# Replacements in an antibody Fv against a DUF4258 protein

A lone histidine, carried on a helix, distinguished this site on a bacterial DUF4258 domain-containing protein. The site also included an acidic loop and strands bearing both hydrophobic and charged side chains.

Target sequence: MSGLTFTSILWDRDDDPEGNVPHIARHNVTTEEVEDVFKKPTGTGTSRSSGRPIVFGDTRAGRHIMVAYEGIDASTAYPITAYEVRKRRRP

Starting Fv: VH: EVQLVESGAEVKKPGSSVKVSCKASGYIFNTRAIHWVRQAPGQGLEWMGGIYPIKDKIYYAQKFQGRVTITADESTSTAYMELSSLRSEDTAVYYCARQLIGSSGALAVWGQGTTVTVSS VL: QSALTQPASVSGSLGQSVTISCTGTSSDFRGQSDVSWYQQHPGKAPNLMIYEFHRSPGVSNRFSGSKSGNTASLTISGLQAEDEADYYCSSSTSNYNPVFGGGTKLTVL

Backbone model:
């Protein structure tokens, strides 16, 4: 189990068209699903193309979600983007 | 509601310096990069540099290296660009702009622009 | 790095469509959706219209972006008088710093 210890997730205002909520929603991922991933991560990594940290997890509906984020500080994550991904890609 | 408000127009003599401020509001200042872009009269957009607060990084365009200094003050949510050793060709409108979320490098929110005129 | 190349000017008649091109190198276009487009009216700051083939909030569906190889295109359909402006394409470096094209003046006839 990958250990990820963020205690809060920073969301821009819901009505901010330039914020992280609508950006993530373009991939049909909700803020609740992102929070589920951080609450019970199944894996972590680093994007080879951007260097951003990534976290994986499963939602209650069985979706496997990848979240790319920035650590604001040791306890706060700022989600950048998220996608549903296929579990079969795990070695 | 997200806004970048720049300091007022400046008239400067050759050889002097100018410092333009960019006050940000409506978002958490250190979550996004701020870039400086200038535009001389009748000319195109020219990137000068940018500051990335989370990454604690500052980048300068090669053309301006050594003459431009970009700083930020998180406590006042203000970015600054100082250009030294001014010449007449530095006459331009100077914009600050906030980088869009994600990896595109696009600039979504722009200040109103600060006109700097350099004349003898 | 390498400059993005745009035509200096294009023109079109009211109600017609125009396409503005933006040519770079493979390093300028690192992925499928790594180009953005700005509209600028005289005396105003640039306005982000298209990024990664998405329209910015409030931008008409008359504006669309595409890319083929090392050439990105902005297409404006149903031209209106207010579309007369300067248009800039942009890409980014690996550190996400902007790189601008030289700009294209669109004249609506």
């Amino acid at each position: 189990m990958s250990g990820l210890t963020f205690t809060s997730i920073l969301w821009d205002r819901d009505d901010d068209p330039e914020g992280n909520v609508p950006h993530i929603a373009r991939h049909n991922v909700t803020t609740e699903e992102v929070e589920d991933v951080f609450k019970k991560p199944t894996g972590t990594g680093t994007s080879r193309s951007s260097g951003r940290p990534i976290v994986f997890g499963d939602t209650r509906a069985g979706r496997h979600i990848m979240v790319a984020y920035e650590g604001i500080d040791a306890s706060t994550a700022y989600p950048i983007t998220a996608y549903e991904v296929r579990k079969r890609r795990r070695p | 509601e997200v806004q970048l408000v720049e300091s007022g127009a400046e008239v400067k003599k050759p050889g002097s310096s100018v410092k333009v401020s960019c006050k940000a509001s409506g978002y958490i200042f250190n979550t996004r990069a701020i870039h400086w872009v200038r535009q001389a009269p009748g000319q195109g957009l020219e990137w000068m540099g940018g500051i990335y607060p989370i990454k604690d990084k500052i980048y300068y365009a090669q053309k301006f290296q050594g003459r431009v200094t970009i700083t930020a003050d998180e406590s006042t949510s203000t970015a600054y660009m100082e250009l030294s050793s001014l010449r007449s060709e530095d006459t331009a409108v100077y914009y600050c702009a906030r980088q869009l979320i994600g990896s595109s490098g696009a600039l979504a929110v722009w200040g109103q622009g600060t006109t700097v005129t350099v004349s003898s | 790095q390498s400059a993005l190349t745009q035509p200096a000017s294009v023109s079109g008649s009211l109600g017609q469509s125009v396409t503005i091109s933006c040519t770079g190198t493979s390093s300028d276009f690192r992925g499928q959706s790594d180009v953005s487009w700005y509209q600028q009216h005289p005396g105003k700051a640039p306005n982000l219209m298209i990024y990664e083939f998405h329209r910015s909030p409030g931008v008409s569906n008359r504006f669309s972006g595409s890319k083929s190889g090392n050439t990105a295109s902005l297409t404006i359909s149903g031209l209106q008088a207010e579309d007369e402006a300067d248009y800039y394409c942009s890409s980014s470096t690996s550190n996400y710093n902007p790189v601008f094209g030289g700009g294209t003046k669109l004249t609506v006839l």

Every structure and outcome here was computed, and nothing was measured at the bench. Numbering runs sequentially along each chain, not by an antibody scheme, and binder residues are marked heavy or light.

## Round 1: heavy R32V + light Y51D

Heavy R32V + light Y51D was predicted to be deleterious. In CDR-H1, heavy R32 had formed a salt bridge with target D12 and hydrogen bonds to target Y78 and the E18 backbone. Framework residue light Y51 had hydrogen-bonded to target R26. Valine cannot make arginine's polar contacts, a plausible cost, but the variant had no reliable pose and neither replacement was isolated.

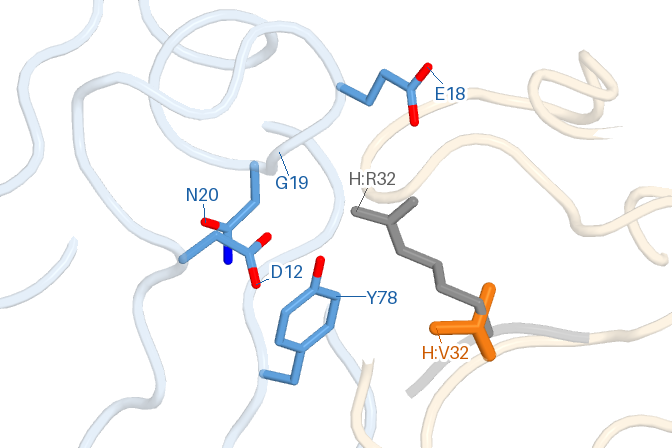
Heavy R32V with target D12, E18 and Y78, showing the old side chain in gray, the new one in orange and target residues in blue. Throughout, dashed lines are the polar contacts of just the one model drawn; the description keeps to bonds found in a majority of the models.

## Round 2: heavy I101V + S103R

The calculation disfavored heavy I101V + S103R, both in CDR-H3. Heavy I101 had nestled against target N20, H23, Y78 and I80, while heavy S103 grazed target R52. The new complex was uncertain, so reduced packing and repulsion between arginines remained only possible explanations.

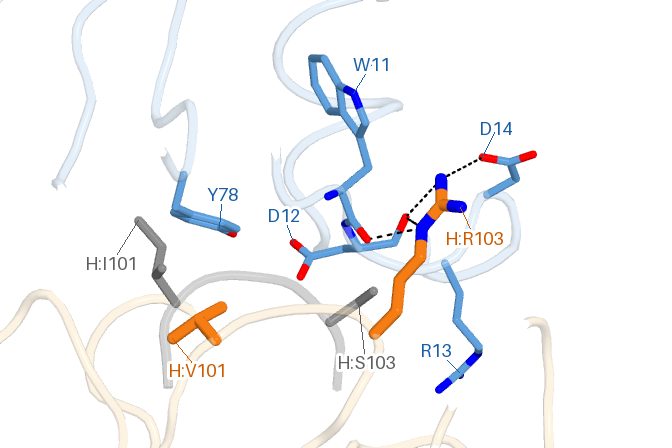
Heavy I101V + S103R, with the old binder laid onto the new pose, near target W11, D12, R13 and Y78.

## Round 3: heavy I101L + A108D

Heavy I101L + A108D underperformed in silico. Heavy A108 had rested on target E18, where an aspartate would probably meet charge repulsion. Leucine also altered the shape offered to target H23 and I80, and no dependable structure emerged to separate these effects.

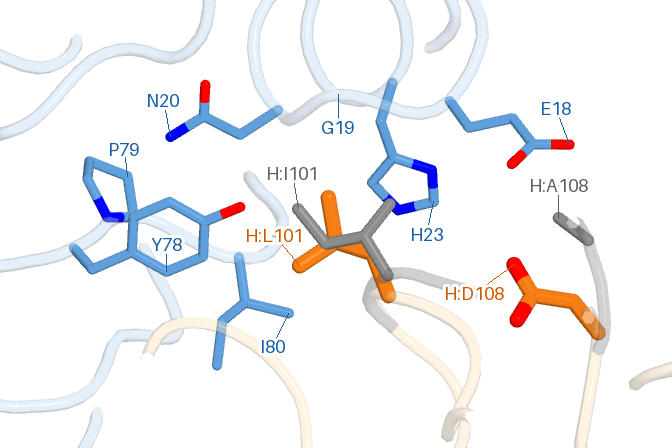
Heavy I101L + A108D with target E18, N20, H23, Y78 and I80.

## Round 4: heavy G102W

Heavy G102W lowered predicted affinity. The glycine had hydrogen-bonded through its backbone to target R52. With tryptophan, the model could not place the Fv convincingly, suggesting that this part of CDR-H3 accommodated a bulky ring poorly.

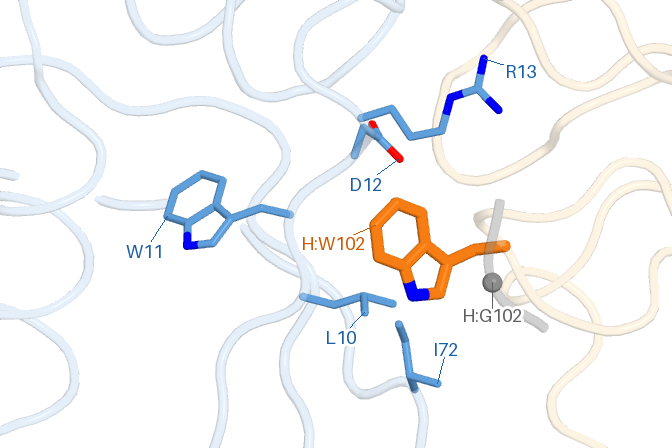
Heavy G102W, with the old binder laid onto the new pose, near target L10, W11, D12 and I72.

## Round 5: heavy N30S + G102E

Heavy N30S + G102E was less likely to bind, by the model, leaving the starting Fv as the incumbent. Heavy N30 had only brushed target I72. A glutamate near target R52 offered a complementary charge in principle, but the pose was unreliable and the old contacts did not explain the loss.

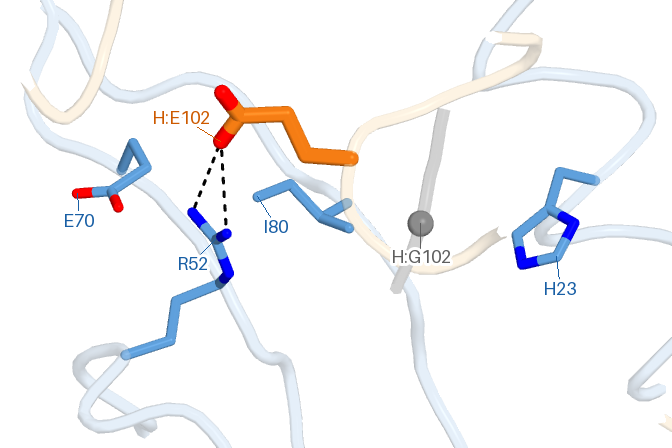
Heavy G102E with target H23, R52, E70 and I80.

## Round 6: heavy N30I + G102D

Heavy N30I + G102D was predicted to be beneficial and became the incumbent. Heavy I30 now packed against target I72, a suitably hydrophobic partner. Where glycine had offered a backbone hydrogen bond, heavy D102 formed a salt bridge with target R52, hydrogen-bonded to H23 and pressed against H23, I80 and T81. Light H54 also gained packing and a hydrogen bond with target R26.

Aspartate may have positioned its carboxylate better than the longer glutamate, although the differing replacements at heavy position 30 confounded that comparison.

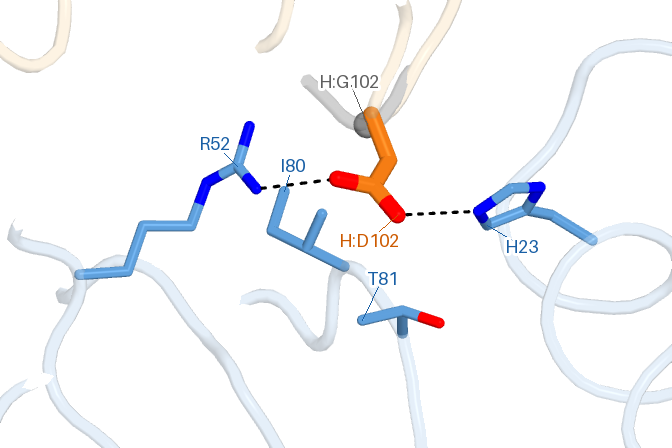
Heavy G102D with target H23, R52, I80 and T81.

## Round 7: heavy I28R + L100K

Heavy I28R + L100K outperformed the incumbent in silico, and both replacements were kept. Heavy L100 had merely leaned on target E18, whereas lysine formed a salt bridge with it. Heavy R28 preserved isoleucine's packing against target L10. Matching the acidic loop's charge seemed the likelier source of the gain, though the lysine was not tested alone.

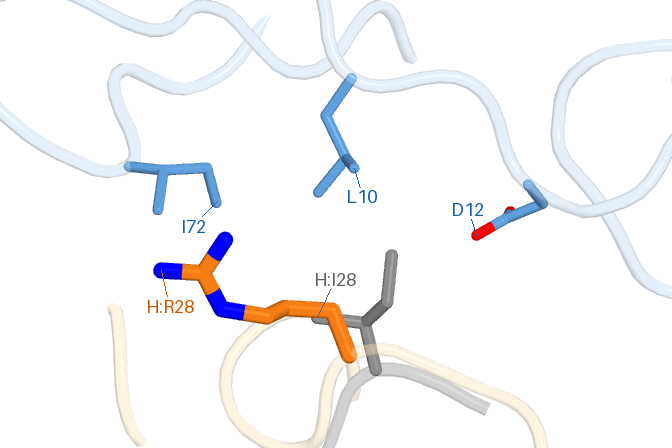
Heavy I28R with target L10, D12 and I72.

## Round 8: heavy L107M + light H54N

Predicted affinity was far higher with heavy L107M + light H54N, and the pair was carried forward. Neither leucine nor methionine at heavy position 107 touched the target consistently. In CDR-L2, light N54 gave up histidine's hydrogen bond and packing with target R26, retaining only a glancing contact.

Elsewhere, heavy V2 settled against target D16 and heavy R98 formed a salt bridge with it. Contacts at the replaced positions did not explain the gain, which may have reflected a shift in how the Fv sat.

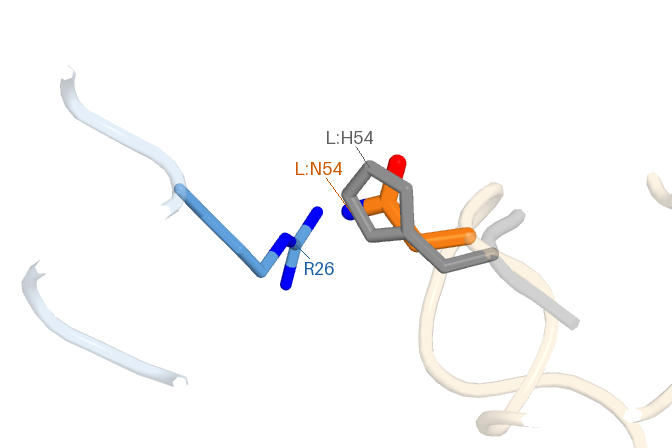
Light H54N with target R26.

## Round 9: heavy I101Y

Heavy I101Y was strongly disfavored by the calculation. The incumbent's isoleucine fitted against target N20, H23 and I80, while tyrosine yielded no credible complex. This single replacement suggested that the space was poorly suited to a large aromatic side chain.

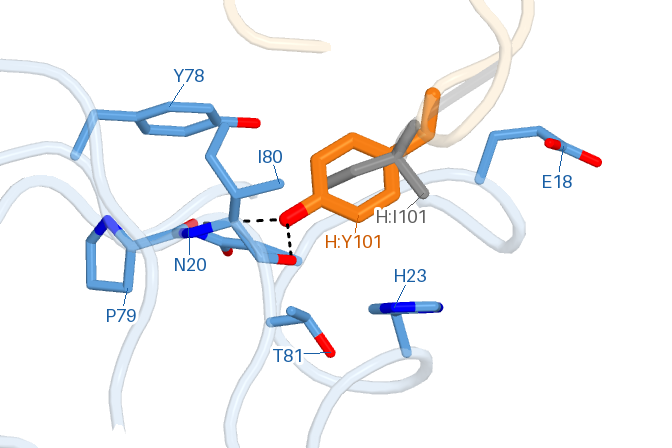
Heavy I101Y with target N20, H23, Y78 and I80.

## Round 10: heavy I101L + A106S

Heavy I101L + A106S gave lower predicted affinity. Leucine kept the contacts with target N20, H23 and I80 and added Y78, while heavy position 106 made no lasting contact before or after. Light Y51 gained a hydrogen bond to target R26, and light P57 met target E18. These added contacts left the decline unexplained.

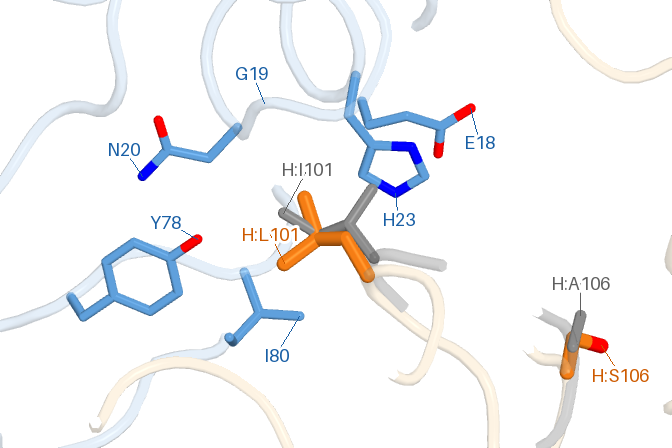
Heavy I101L + A106S with target N20, H23, Y78 and I80.

## Round 11: heavy I54L

The calculation favored heavy I54L, which joined the incumbent. This CDR-H2 position lay against target E70 and I72 with either side chain. Since the partners were unchanged, moving the branch point farther from the backbone presumably improved the fit against the strand.

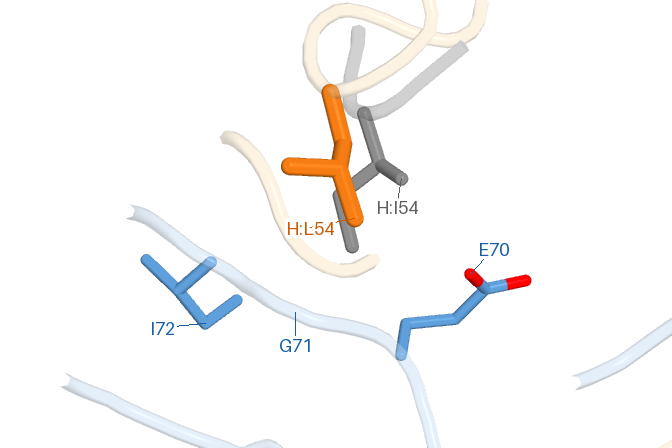
Heavy I54L with target E70, G71 and I72.

## Round 12: heavy R28N + D102Y

Heavy R28N + D102Y was predicted to be severely deleterious, and its pose was uncertain. Tyrosine removed the carboxylate that had engaged target R52 and H23, and added bulk where tryptophan had fared poorly. The shorter asparagine may also have sacrificed heavy R28's packing against target L10.

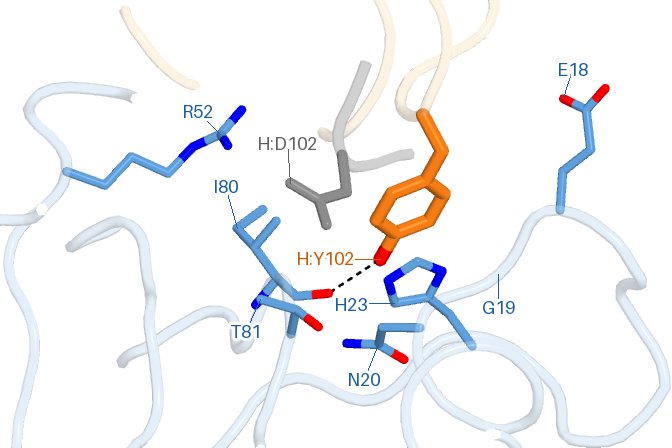
Heavy D102Y with target H23, R52, I80 and T81.

## Round 13: heavy R28I + I101V

In silico, heavy R28I + I101V underperformed the incumbent. The restored heavy I28 still rested on target L10. Heavy V101 held target H23 and I80 but lost N20, and heavy K100 now lay near the similarly charged target R26. Thinner packing and repulsion could both have contributed, as could the reversion itself.

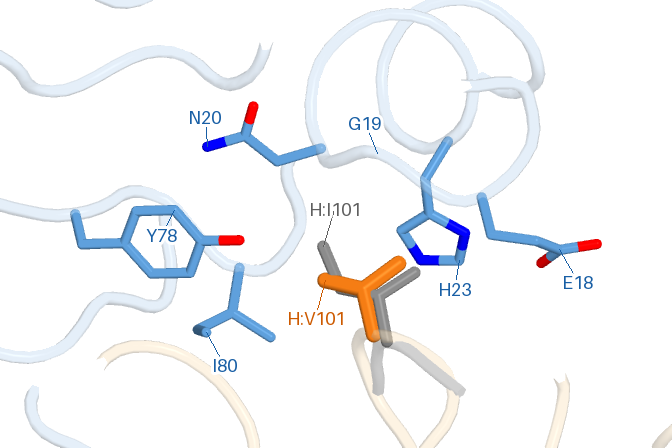
Heavy I101V with target N20, H23, Y78 and I80.

## Round 14: heavy T31V + I101L

Heavy T31V + I101L was predicted to be neutral and was not retained. Heavy V31 kept threonine's contact with target Y78 and, with a methyl in place of the hydroxyl, also met target I72. Heavy L101 again added target Y78 to isoleucine's partners. The broader packing brought no evident advantage, though opposing effects might have cancelled.

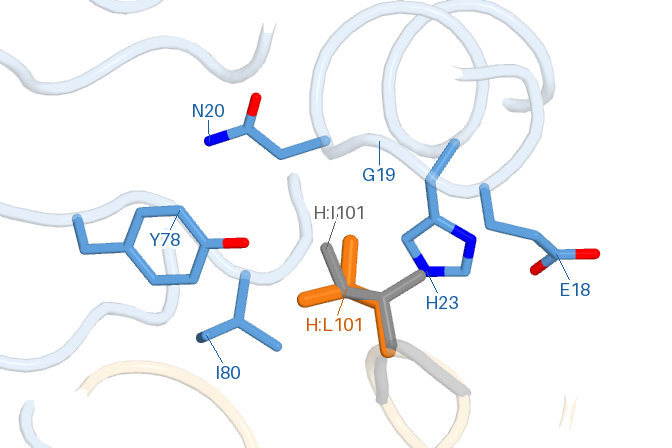
Heavy I101L with target N20, H23, Y78 and I80.

## Round 15: heavy I101K + light N54W

By the model, heavy I101K + light N54W was much less likely to bind. Lysine introduced a charge where isoleucine had packed against target N20, H23 and I80, and tryptophan added bulk where light N54 had skimmed target R26. Without a trustworthy pose, charge burial and crowding both remained conjectures.

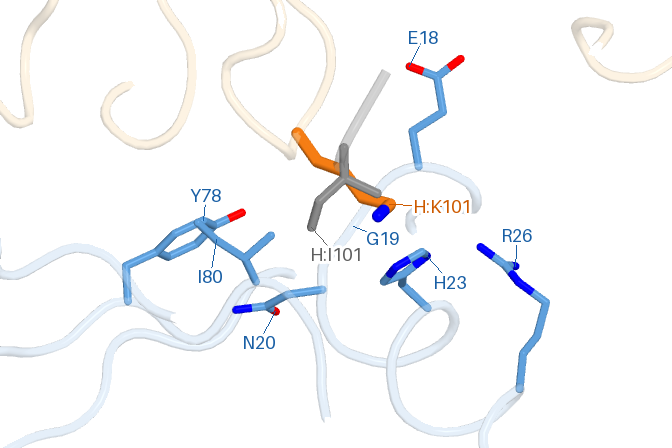
Heavy I101K with target N20, H23, R26 and I80.

## Round 16: heavy T31W + D102T

Predicted affinity fell sharply with heavy T31W + D102T, and no convincing binding arrangement remained. Threonine could not reproduce heavy D102's salt bridge with target R52. Tryptophan may also have crowded target Y78, against which the small heavy T31 had sat.

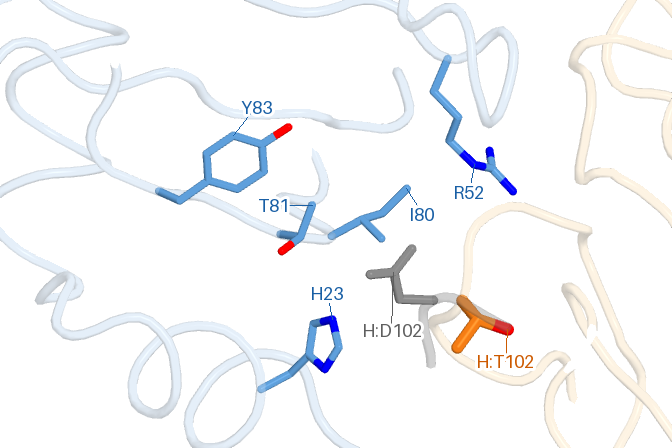
Heavy D102T with target H23, R52, I80 and T81.

## Round 17: heavy Y52D + I101L

Heavy Y52D + I101L left predicted affinity about the same, so the incumbent stayed. Heavy Y52 had only grazed target E70, and aspartate made no persistent contact, suggesting a peripheral position. Heavy L101 kept isoleucine's partners and again reached target Y78.

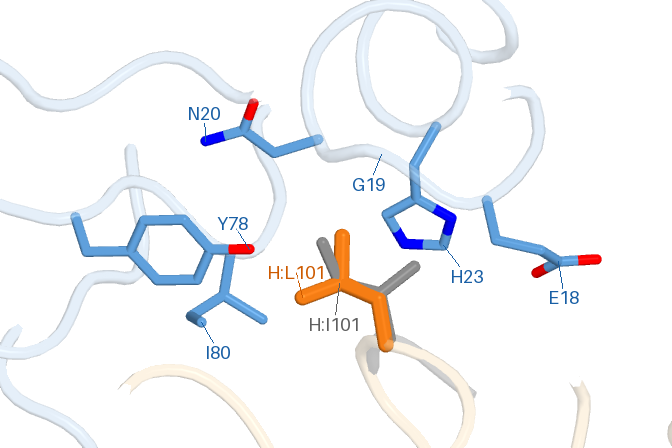
Heavy I101L with target N20, H23, Y78 and I80.

## The resulting Fv and the target's preferences

The best design combined heavy I28R + N30I + I54L + L100K + G102D + L107M with light H54N, and it far outperformed the starting Fv in silico. Its interface was modelled with confidence.

Final Fv: VH: EVQLVESGAEVKKPGSSVKVSCKASGYRFITRAIHWVRQAPGQGLEWMGGIYPLKDKIYYAQKFQGRVTITADESTSTAYMELSSLRSEDTAVYYCARQKIDSSGAMAVWGQGTTVTVSS VL: QSALTQPASVSGSLGQSVTISCTGTSSDFRGQSDVSWYQQHPGKAPNLMIYEFNRSPGVSNRFSGSKSGNTASLTISGLQAEDEADYYCSSSTSNYNPVFGGGTKLTVL

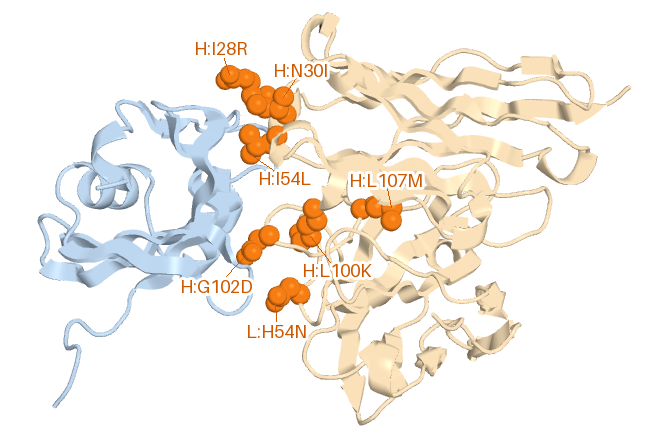
The whole final complex, with the target in pale blue, the binder in pale orange and side chains that differ from the start as orange spheres.

The predictions favored an interface carried mainly by the heavy chain, with an aliphatic residue and a short acid side by side at target H23. Heavy I101 packed against target N20, H23 and I80, while heavy D102 paired with target R52 and hydrogen-bonded to H23. Designs with leucine at heavy position 101 at best matched the incumbent.

The target's acids were met by positive side chains: heavy R32, R98, K100 and K55 paired with target D12, D16, E18 and E70, respectively. Hydrophobic heavy I30 and L54 covered target I72, and compact heavy T31 lay against target Y78. Heavy M107 and light N54 were strongly favored together despite little direct contact.

The calculations argued against aromatic bulk at heavy positions 101 and 102. On the less certain evidence of paired replacements, they also disfavored valine or lysine at heavy position 101, an acid at heavy position 108 beside target E18, and giving up heavy R32 or D102.